Design review of an antibody Fv against a YkuS family protein

The target is a YkuS family protein from an unclassified Ammoniphilus, possibly a single domain of it: MPTIAIEQSLREVEKYLRSNGMNVVGIGTNAASDADAFVISGMDQNVMGFAEAATGSPVINAEGKTPEQILRQINHAIPHH

The starting binder is an antibody Fv: VH: QVQLVQSGAEVKKPGSSVKVSCKASGGSFSIYYISWVRQAPGQGLEWMGSIKPEDGKTNYAQKFQGRVTITADESTSTAYMELSSLRSEDTAVYYCARVPKGRMDHWGQGTLVTVSS VL: DIQMTQSPSSVSASVGDRVTITCRASQGIFAFLNWYQQKPGKAPKLLIYAADKLQSGVPSRFSGSGSGTDFTLTISSLQPEDFATYYCQQHFGTPTFGQGTKVEIK

Folding the sequences together gives this model.
């Protein structure tokens, strides 16, 4: 079960990812340190810069995307799950 | 098992460049960041930069920006680090590492680069 | 950049001793912290990831704890093969390492 760290504001995406077998945690939590991917709104430049510099895991920008598109990007980006 | 095998030791003169290779085997290459970390004699570890081979995205430590170039060749599963304008303080062992989820879980054996006149 | 400060710089201990190494971050990093072991002449080896999770193949005498700014690596019963230098490394921002802690066996 992949662990996805998500910005709290993305409630509909969170619900969709959970219903599709993902373990969802908040970005501002300790559990995010072991996440398979990050989903961000793309609105905060500091959050985007942090994610690119830090994670070594895929970072997906949710802006302008449906939950289905985001799930597809996650599945493409995560090593075989 | 995942293995990272680096090119051999090098002796360089000040002002020249060095290019170290890192060949991966036994696992996925293109989807993981590869980082380069150096260690001067008797000193600690220093992160230099990274690349994600799949899309060629690089990140460099500010200290090395402008002097380091990190590249990857997916067809040979090989990453490269080139450091230019070498000085004696660049004498170090240079490591590559595979970085899933920000942790360096497999390391190359290291490449000693000696810079002396 | 986020500074990582380890203490002590070195420790001399006997086989069987409990050894504790600390690492402090210059800002909160949640649990984005790894520990590595490096033996002389060898590449570093990952021991602990996500502050407290043991890497596969690492003996259970090694453990990690902490979050935020203060982190600890503990060796519950020091063995002769634990003579090494230990590094913490954060990846909340641009990766940085602590300066290292050398563990010497008496």
């Amino acid at each position: 079960m992949p662990t996805i760290a998500i910005e709290q504001s993305l409630r509909e995406v969170e619900k969709y990812l959970r219903s599709n077998g993902m373990n969802v945690v908040g970005i501002g939590t300790n559990a995010a340190s072991d996440a398979d991917a990050f989903v961000i709104s793309g609105m905060d430049q500091n959050v985007m810069g942090f994610a690119e510099a830090a994670t070594g895991s895929p970072v997906i920008n949710a802006e302008g995307k449906t939950p289905e598109q985001i799930l597809r990007q996650i599945n493409h980006a995560i090593p075989h799950h | 098992q995942v293995q990272l095998v680096q090119s051999g030791a090098e002796v360089k003169k000040p002002g020249s460049s060095v290019k170290v290779s890192c060949k991966a085997s036994g696992g996925s290459f293109s989807i993981y960041y590869i980082s380069w970390v150096r260690q001067a004699p008797g000193q600690g570890l220093e992160w230099m930069g990274s690349i994600k081979p799949e899309d060629g995205k690089t990140n460099y430590a500010q200290k090395f920006q402008g002097r380091v170039t990190i590249t990857a060749d997916e067809s040979t599963s090989t990453a490269y680090m080139e450091l230019s304008s070498l000085r004696s303080e660049d004498t170090a062992v240079y490591y590559c590492a595979r970085v899933p989820k920000g942790r360096m879980d497999h390391w190359g054996q290291g490449t000693l680069v000696t810079v002396s006149s | 950049d986020i500074q990582m400060t380890q203490s002590p710089s070195s420790v001399s201990a006997s086989v069987g001793d409990r050894v504790t190494i600390t690492c402090r971050a210059s800002q909160g990093i949640f649990a984005f912290l790894n520990w590595y072991q490096q033996k002389p002449g060898k590449a570093p080896k990952l021991l602990i990831y996500a502050a407290d999770k043991l890497q596969s193949g690492v003996p259970s005498r090694f453990s990690g704890s902490g979050s935020g700014t203060d982190f600890t690596l503990t060796i519950s019963s020091l063995q002769p093969e634990d003579f090494a230098t230990y590094y913490c490394q954060q990846h909340f921002g641009t990766p940085t390492f602590g300066q290292g802690t050398k563990v010497e066996i008496k």

The site includes the stretch from Gly28 to Ser33, the acidic Asp34 and Asp36, Phe38, part of the segment from Phe50 to Gly56, and Pro79. Binder residues are marked heavy or light and numbered sequentially along each chain; unmarked residues belong to the target. Nothing here has been assayed, and all structures and effects on binding are model predictions.

The first mutant changes light His91 to Tyr and light Phe92 to Tyr in CDR-L3. The histidine hydrogen-bonds to the Ala54 backbone, and the phenylalanine rests on Phe50. Together the mutations are predicted to strengthen binding. Light Tyr91 bonds to the Ser33 backbone and lies against Ser33 and Thr55, while light Tyr92 only grazes the target. Heavy Tyr33 and heavy Lys57 gain polar contacts with Glu52, though some contacts elsewhere go, including the salt bridge from light Lys53 to Asp34. The larger ring at light 91 may seat the interface better. Both mutations carry forward.

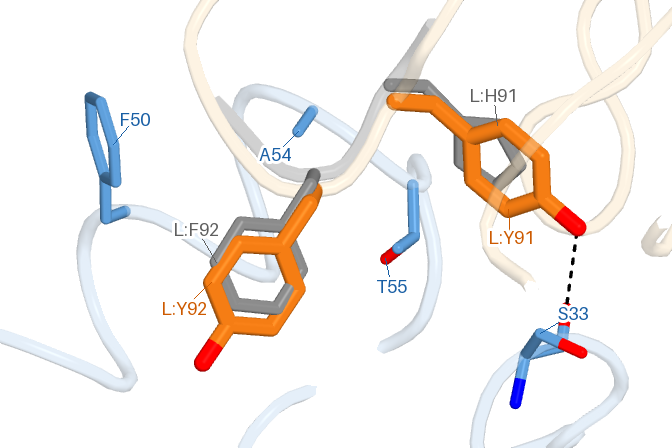
Light His91 to Tyr and light Phe92 to Tyr near Ser33, Phe50, Ala54 and Thr55, with old side chains gray, new ones orange and target residues blue. The close-ups each come from a single predicted structure, whose polar contacts are dashed; some don't hold up in repeat predictions, and the text doesn't count them.

Light Ala31 to Asn comes with light Tyr91 to Asn. The alanine, in CDR-L1, bonds through its backbone to Asn30 and Ser33, and the tyrosine covers Ser33 and Thr55. With these mutations, the target is expected to find the binder a far looser partner. The mutant cannot be placed reliably, so lost ring packing is only a possible cause.

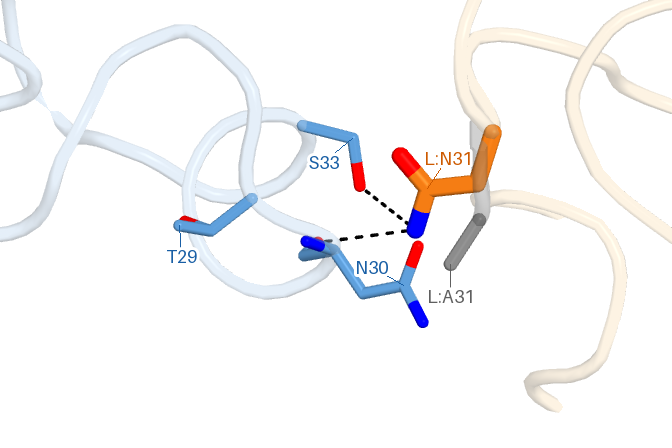
Light Ala31 to Asn beside Thr29, Asn30 and Ser33.

Heavy Tyr33 to Trp is paired with heavy Val99 to Ile. The CDR-H1 tyrosine bonds to Glu52 and touches Gly56, while the CDR-H3 valine just reaches Thr55 and Gly56. If the binder acquires both, the complex is predicted to be more stable. Heavy Trp33 gives up the hydrogen bond but spans Glu52, Ala53 and Gly56, and heavy Ile99 settles against Gly56. Larger nonpolar groups probably cover these small residues better. This becomes the best design so far.

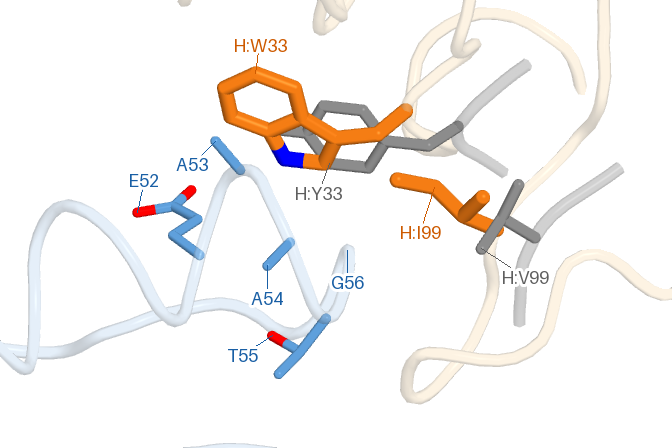
Heavy Tyr33 to Trp and heavy Val99 to Ile along Glu52 to Gly56.

The next mutant takes heavy Glu54 to Leu and light Phe30 to Ser. The glutamate has no lasting contact, whereas the phenylalanine lies across Gly28, Thr29 and Asn30. The predicted call is reduced binding. The leucine also stays clear, and the serine offers only a hydrogen bond to the Gly28 backbone, likely a poor exchange for the surface a ring buries.

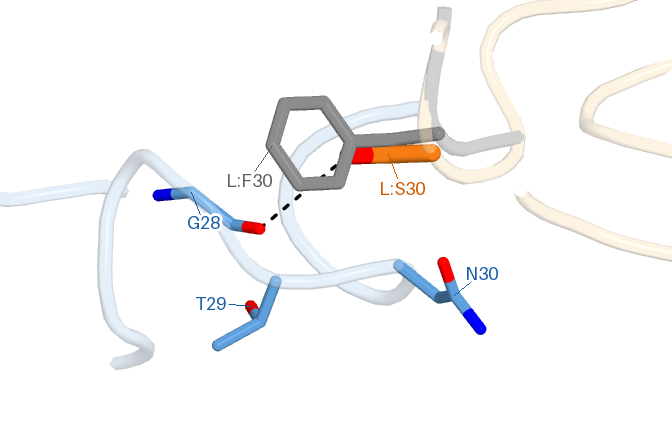
Light Phe30 to Ser beside Gly28, Thr29 and Asn30.

Heavy Asn59 to Ile accompanies light Tyr92 to Ile. The CDR-H2 asparagine touches Ala53, and the tyrosine now has no consistent partner. In the model, this mutant binds less strongly than the best design so far. Heavy Ile59 reaches Gly49 and Phe50 as well as Ala53, and light Ile92 stays off the target. The contacts do not explain the decline.

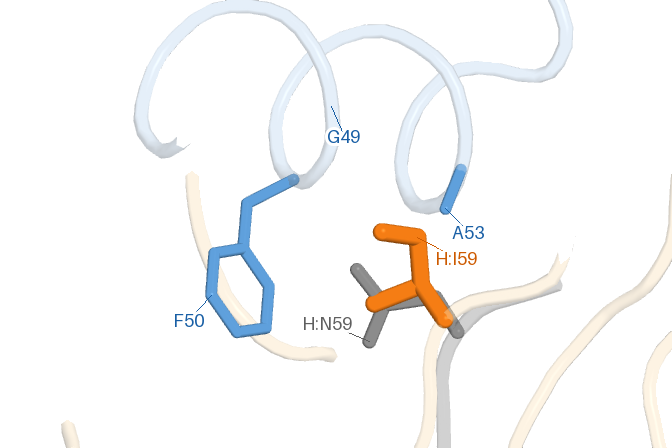
Heavy Asn59 to Ile near Gly49, Phe50 and Ala53.

Heavy Tyr32 to Glu and heavy Ile99 to Gln replace residues resting on Pro79 and Gly56, respectively. Computed affinity turns out much lower. The glutamate leaves Pro79, the glutamine trades its packing for a bond to the Ala54 backbone, and heavy Lys57 loses its salt bridge to Glu52. Polar side chains seem poorly suited to one or both spots.

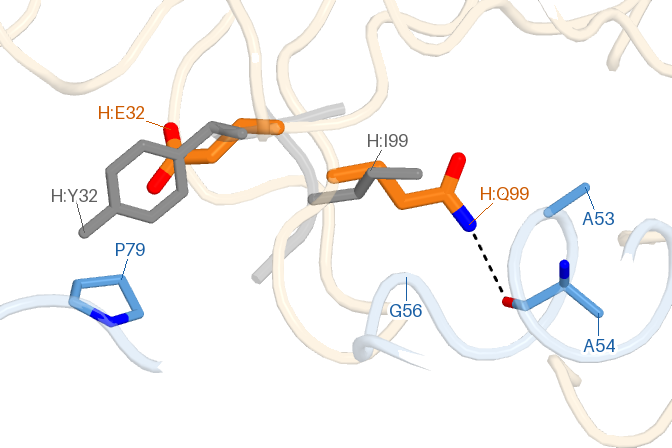
Heavy Ile99 to Gln and heavy Tyr32 to Glu with Ala53, Ala54, Gly56 and Pro79.

Heavy Ile31 to Glu is combined with light Ala31 to Pro. The isoleucine leans on Pro79, and the alanine backbone bonds to Asn30 and Ser33. The pair greatly weakens predicted binding, and no dependable bound structure emerges. Proline has no backbone NH to donate and glutamate puts charge at a nonpolar contact, so either could be responsible.

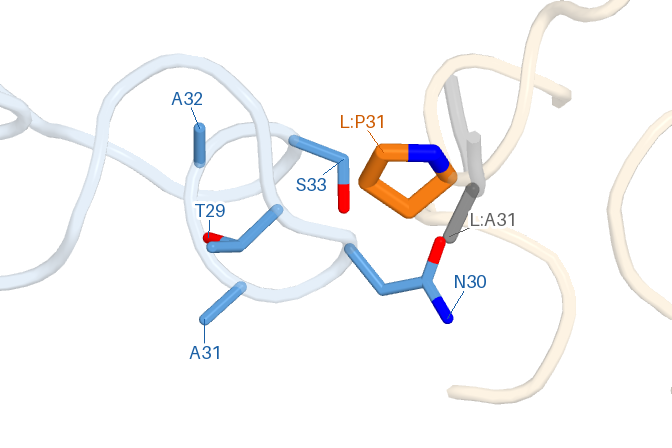
Light Ala31 to Pro, overlaid on the earlier pose, along target Thr29 to Ser33.

Heavy Gly102 to Val joins light Phe32 to Trp. The CDR-H3 glycine shares a backbone hydrogen bond with Thr55, and the phenylalanine sits against target Ala32, Ser33 and Phe38. With both built in, the binder is predicted to be a much looser partner. Its placement is uncertain, but added bulk could plausibly crowd either position.

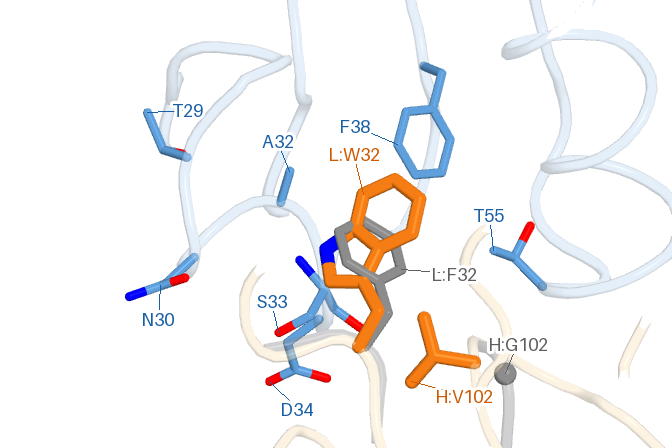
Light Phe32 to Trp and heavy Gly102 to Val, overlaid on the earlier pose, near Ala32, Ser33, Phe38 and Thr55.

Heavy Ser50 to Glu and heavy Glu54 to Tyr both fall in CDR-H2, where the serine brushes Ala53 and the glutamate is unengaged. With these changes, the modelled complex is less stable. Heavy Glu50 now presses on Ala53, heavy Trp33 loses that contact, and heavy Tyr54 finds no partner. The longer side chain at heavy 50 may displace the tryptophan.

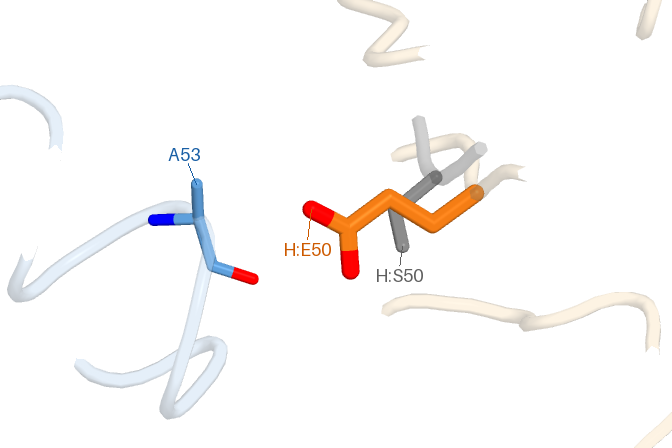
Heavy Ser50 to Glu beside Ala53.

Heavy Ser50 to Met, next to Ala53, is tried with light Ala31 to Gln, whose original backbone bonds to Asn30 and Ser33. The prediction is sharply reduced binding. The methionine contacts Ala53 and the glutamine keeps the backbone bonds, while light Phe32 gains Thr55 and light Pro95 loses Ala54. Crowding is possible, but these shifts hardly account for so large a drop.

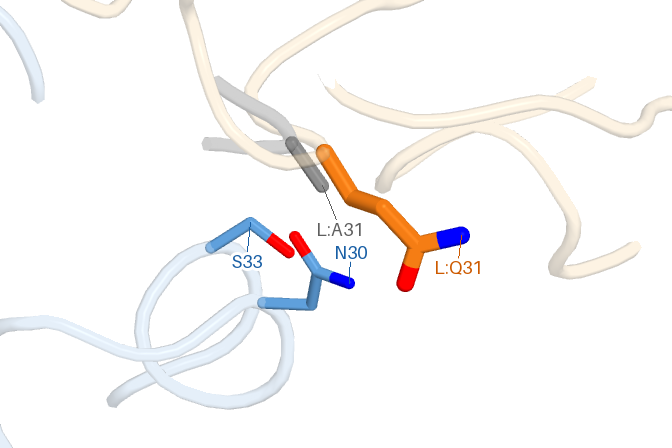
Light Ala31 to Gln beside Asn30 and Ser33.

Heavy Tyr32 to Pro and heavy Arg103 to Asp alter the ring on Pro79 and a salt bridge to Asp34. This mutant is predicted to bind far less strongly than the best design so far. Its contacts cannot be assigned with confidence. The aspartate would likely repel Asp34, and proline may also distort CDR-H1.

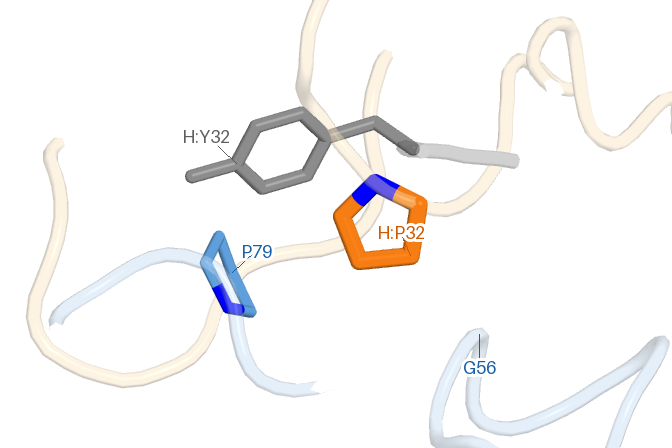
Heavy Tyr32 to Pro, overlaid on the earlier pose, near Gly56 and Pro79.

Heavy Lys57 to Arg comes with light Ala31 to Thr. The lysine pairs with Glu52, and the alanine meets Asn30 and Ser33. Predicted affinity turns out about the same. Arginine preserves the salt bridge, and threonine keeps the backbone bonds while adding side-chain bonds to the same residues. These may merely repay the cost of shedding water. Neither mutation is kept.

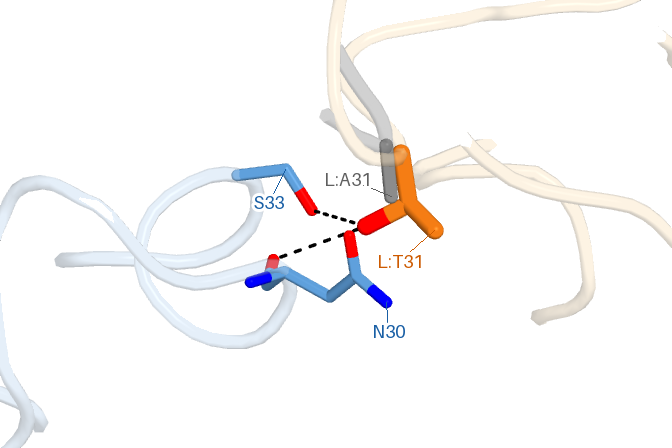
Light Ala31 to Thr beside Asn30 and Ser33.

Light Phe32 to Tyr is paired with light Tyr92 to Asn. The phenylalanine touches Ala32, Ser33 and Phe38, while light Tyr92 has no regular contact. The mutations weaken modelled binding severely. Light Tyr32 loses Phe38, and the asparagine remains unengaged. A hydroxyl may fit this nonpolar spot badly, although an indirect effect from light 92 is also possible.

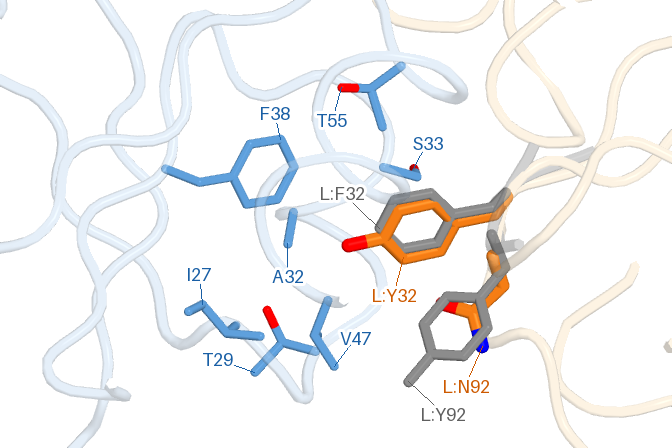
Light Phe32 to Tyr and light Tyr92 to Asn with target residues including Ala32, Ser33 and Phe38.

Heavy Tyr32 to Leu accompanies heavy Lys101 to Tyr. The original tyrosine rests on Pro79; the lysine forms salt bridges with Asp34 and Asp36 and bonds to the backbones of Asp34 and Thr55. The target is expected to find this mutant a far looser partner. No trustworthy arrangement results, but removing a positive charge from the acidic patch is a likely contributor.

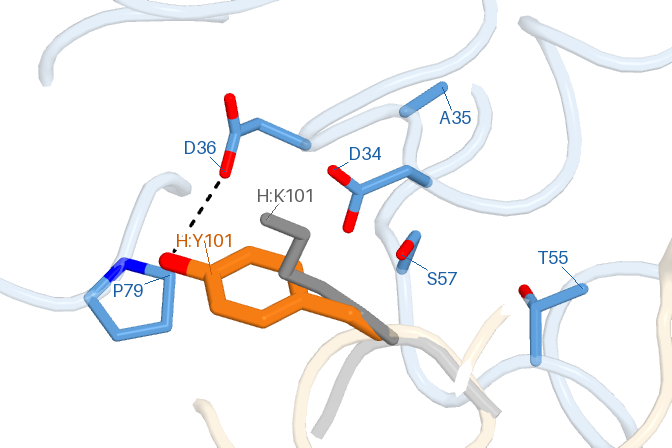
Heavy Lys101 to Tyr near Asp34, Ala35, Asp36 and Thr55.

Light Phe32 to Gln and light Gly93 to Val replace the ring against Ala32, Ser33 and Phe38 and a glycine skimming Phe50 and Ala54. With both, the complex is predicted to be much less stable. The glutamine retains only Ser33, and the valine gains nothing. Heavy Lys101 loses its bond to the Asp34 backbone, and light Phe30 slips off Asn30, suggesting that the removed ring helps position other contacts.

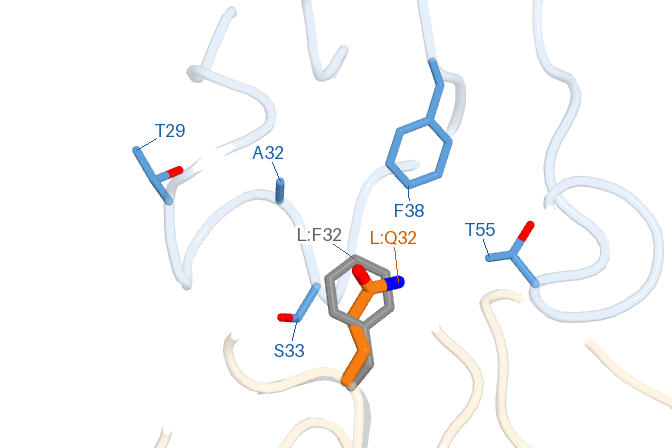
Light Phe32 to Gln near Thr29, Ala32, Ser33, Phe38 and Thr55.

Heavy Ile34 to Met is combined with heavy Pro100 to Tyr. The isoleucine has no persistent contact, and the proline grazes Thr55. The predicted call is enhanced binding. The methionine stays off the target, heavy Tyr100 lightly meets Asp36, Thr55 and Pro79, and heavy Ile99 now lies against Thr55. These modest changes may reflect a better seated CDR-H3, though neither mutation can be credited alone. Both are kept.

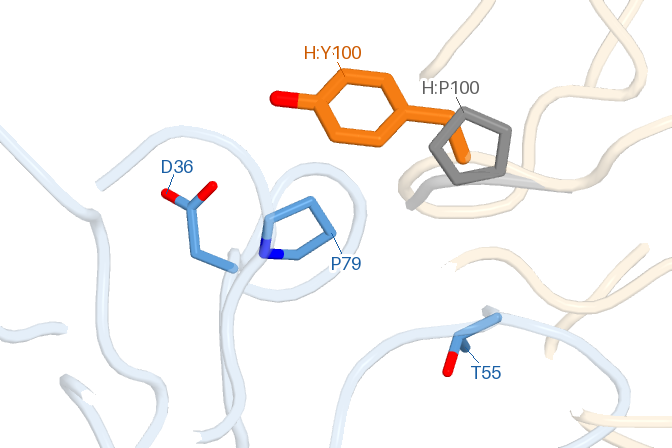
Heavy Pro100 to Tyr near Asp36, Thr55 and Pro79.

The best design overall carries light Tyr91 and Tyr92 with heavy Trp33, Met34, Ile99 and Tyr100, and is predicted to bind far better than the start: VH: QVQLVQSGAEVKKPGSSVKVSCKASGGSFSIYWMSWVRQAPGQGLEWMGSIKPEDGKTNYAQKFQGRVTITADESTSTAYMELSSLRSEDTAVYYCARIYKGRMDHWGQGTLVTVSS VL: DIQMTQSPSSVSASVGDRVTITCRASQGIFAFLNWYQQKPGKAPKLLIYAADKLQSGVPSRFSGSGSGTDFTLTISSLQPEDFATYYCQQYYGTPTFGQGTKVEIK

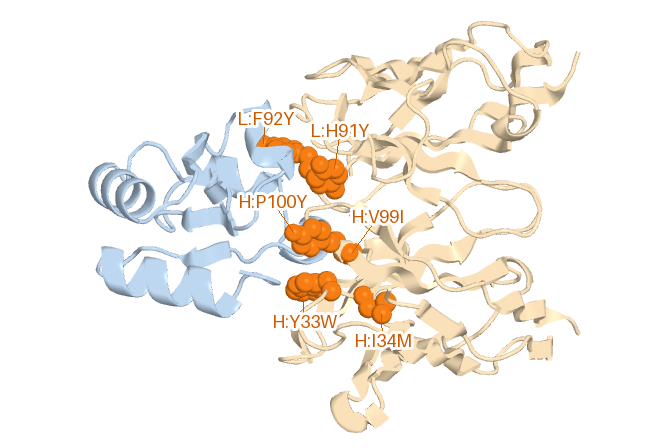
The final complex, with the target pale blue, the binder pale orange and side chains that differ from the start as orange spheres.

Since every mutant changes two residues, preferences at single positions are inferences. The predictions favor positive charges facing the target's acids: heavy Lys101 at Asp34 and Asp36, heavy Arg103 at Asp34, and Lys or Arg at heavy 57 for Glu52. Around these they favor aromatic or nonpolar cover, with light Phe30 over Gly28 to Asn30, light Phe32 on Ala32 and Ser33, light Tyr91 between Ser33 and Thr55, heavy Trp33 and Ile99 along Glu52 to Gly56, and heavy Ile31 and Tyr32 on Pro79. Backbone hydrogen bonds appear best served by small residues, Gly at heavy 102 and Ala or Thr at light 31.

The predictions disfavor removing or reversing the CDR-H3 positive charges, lengthening heavy Ser50, putting proline at light 31 or heavy 32, and exchanging contact rings for polar side chains. At light 32, even the mutants carrying Tyr or Trp fare poorly, so Phe is the favored choice.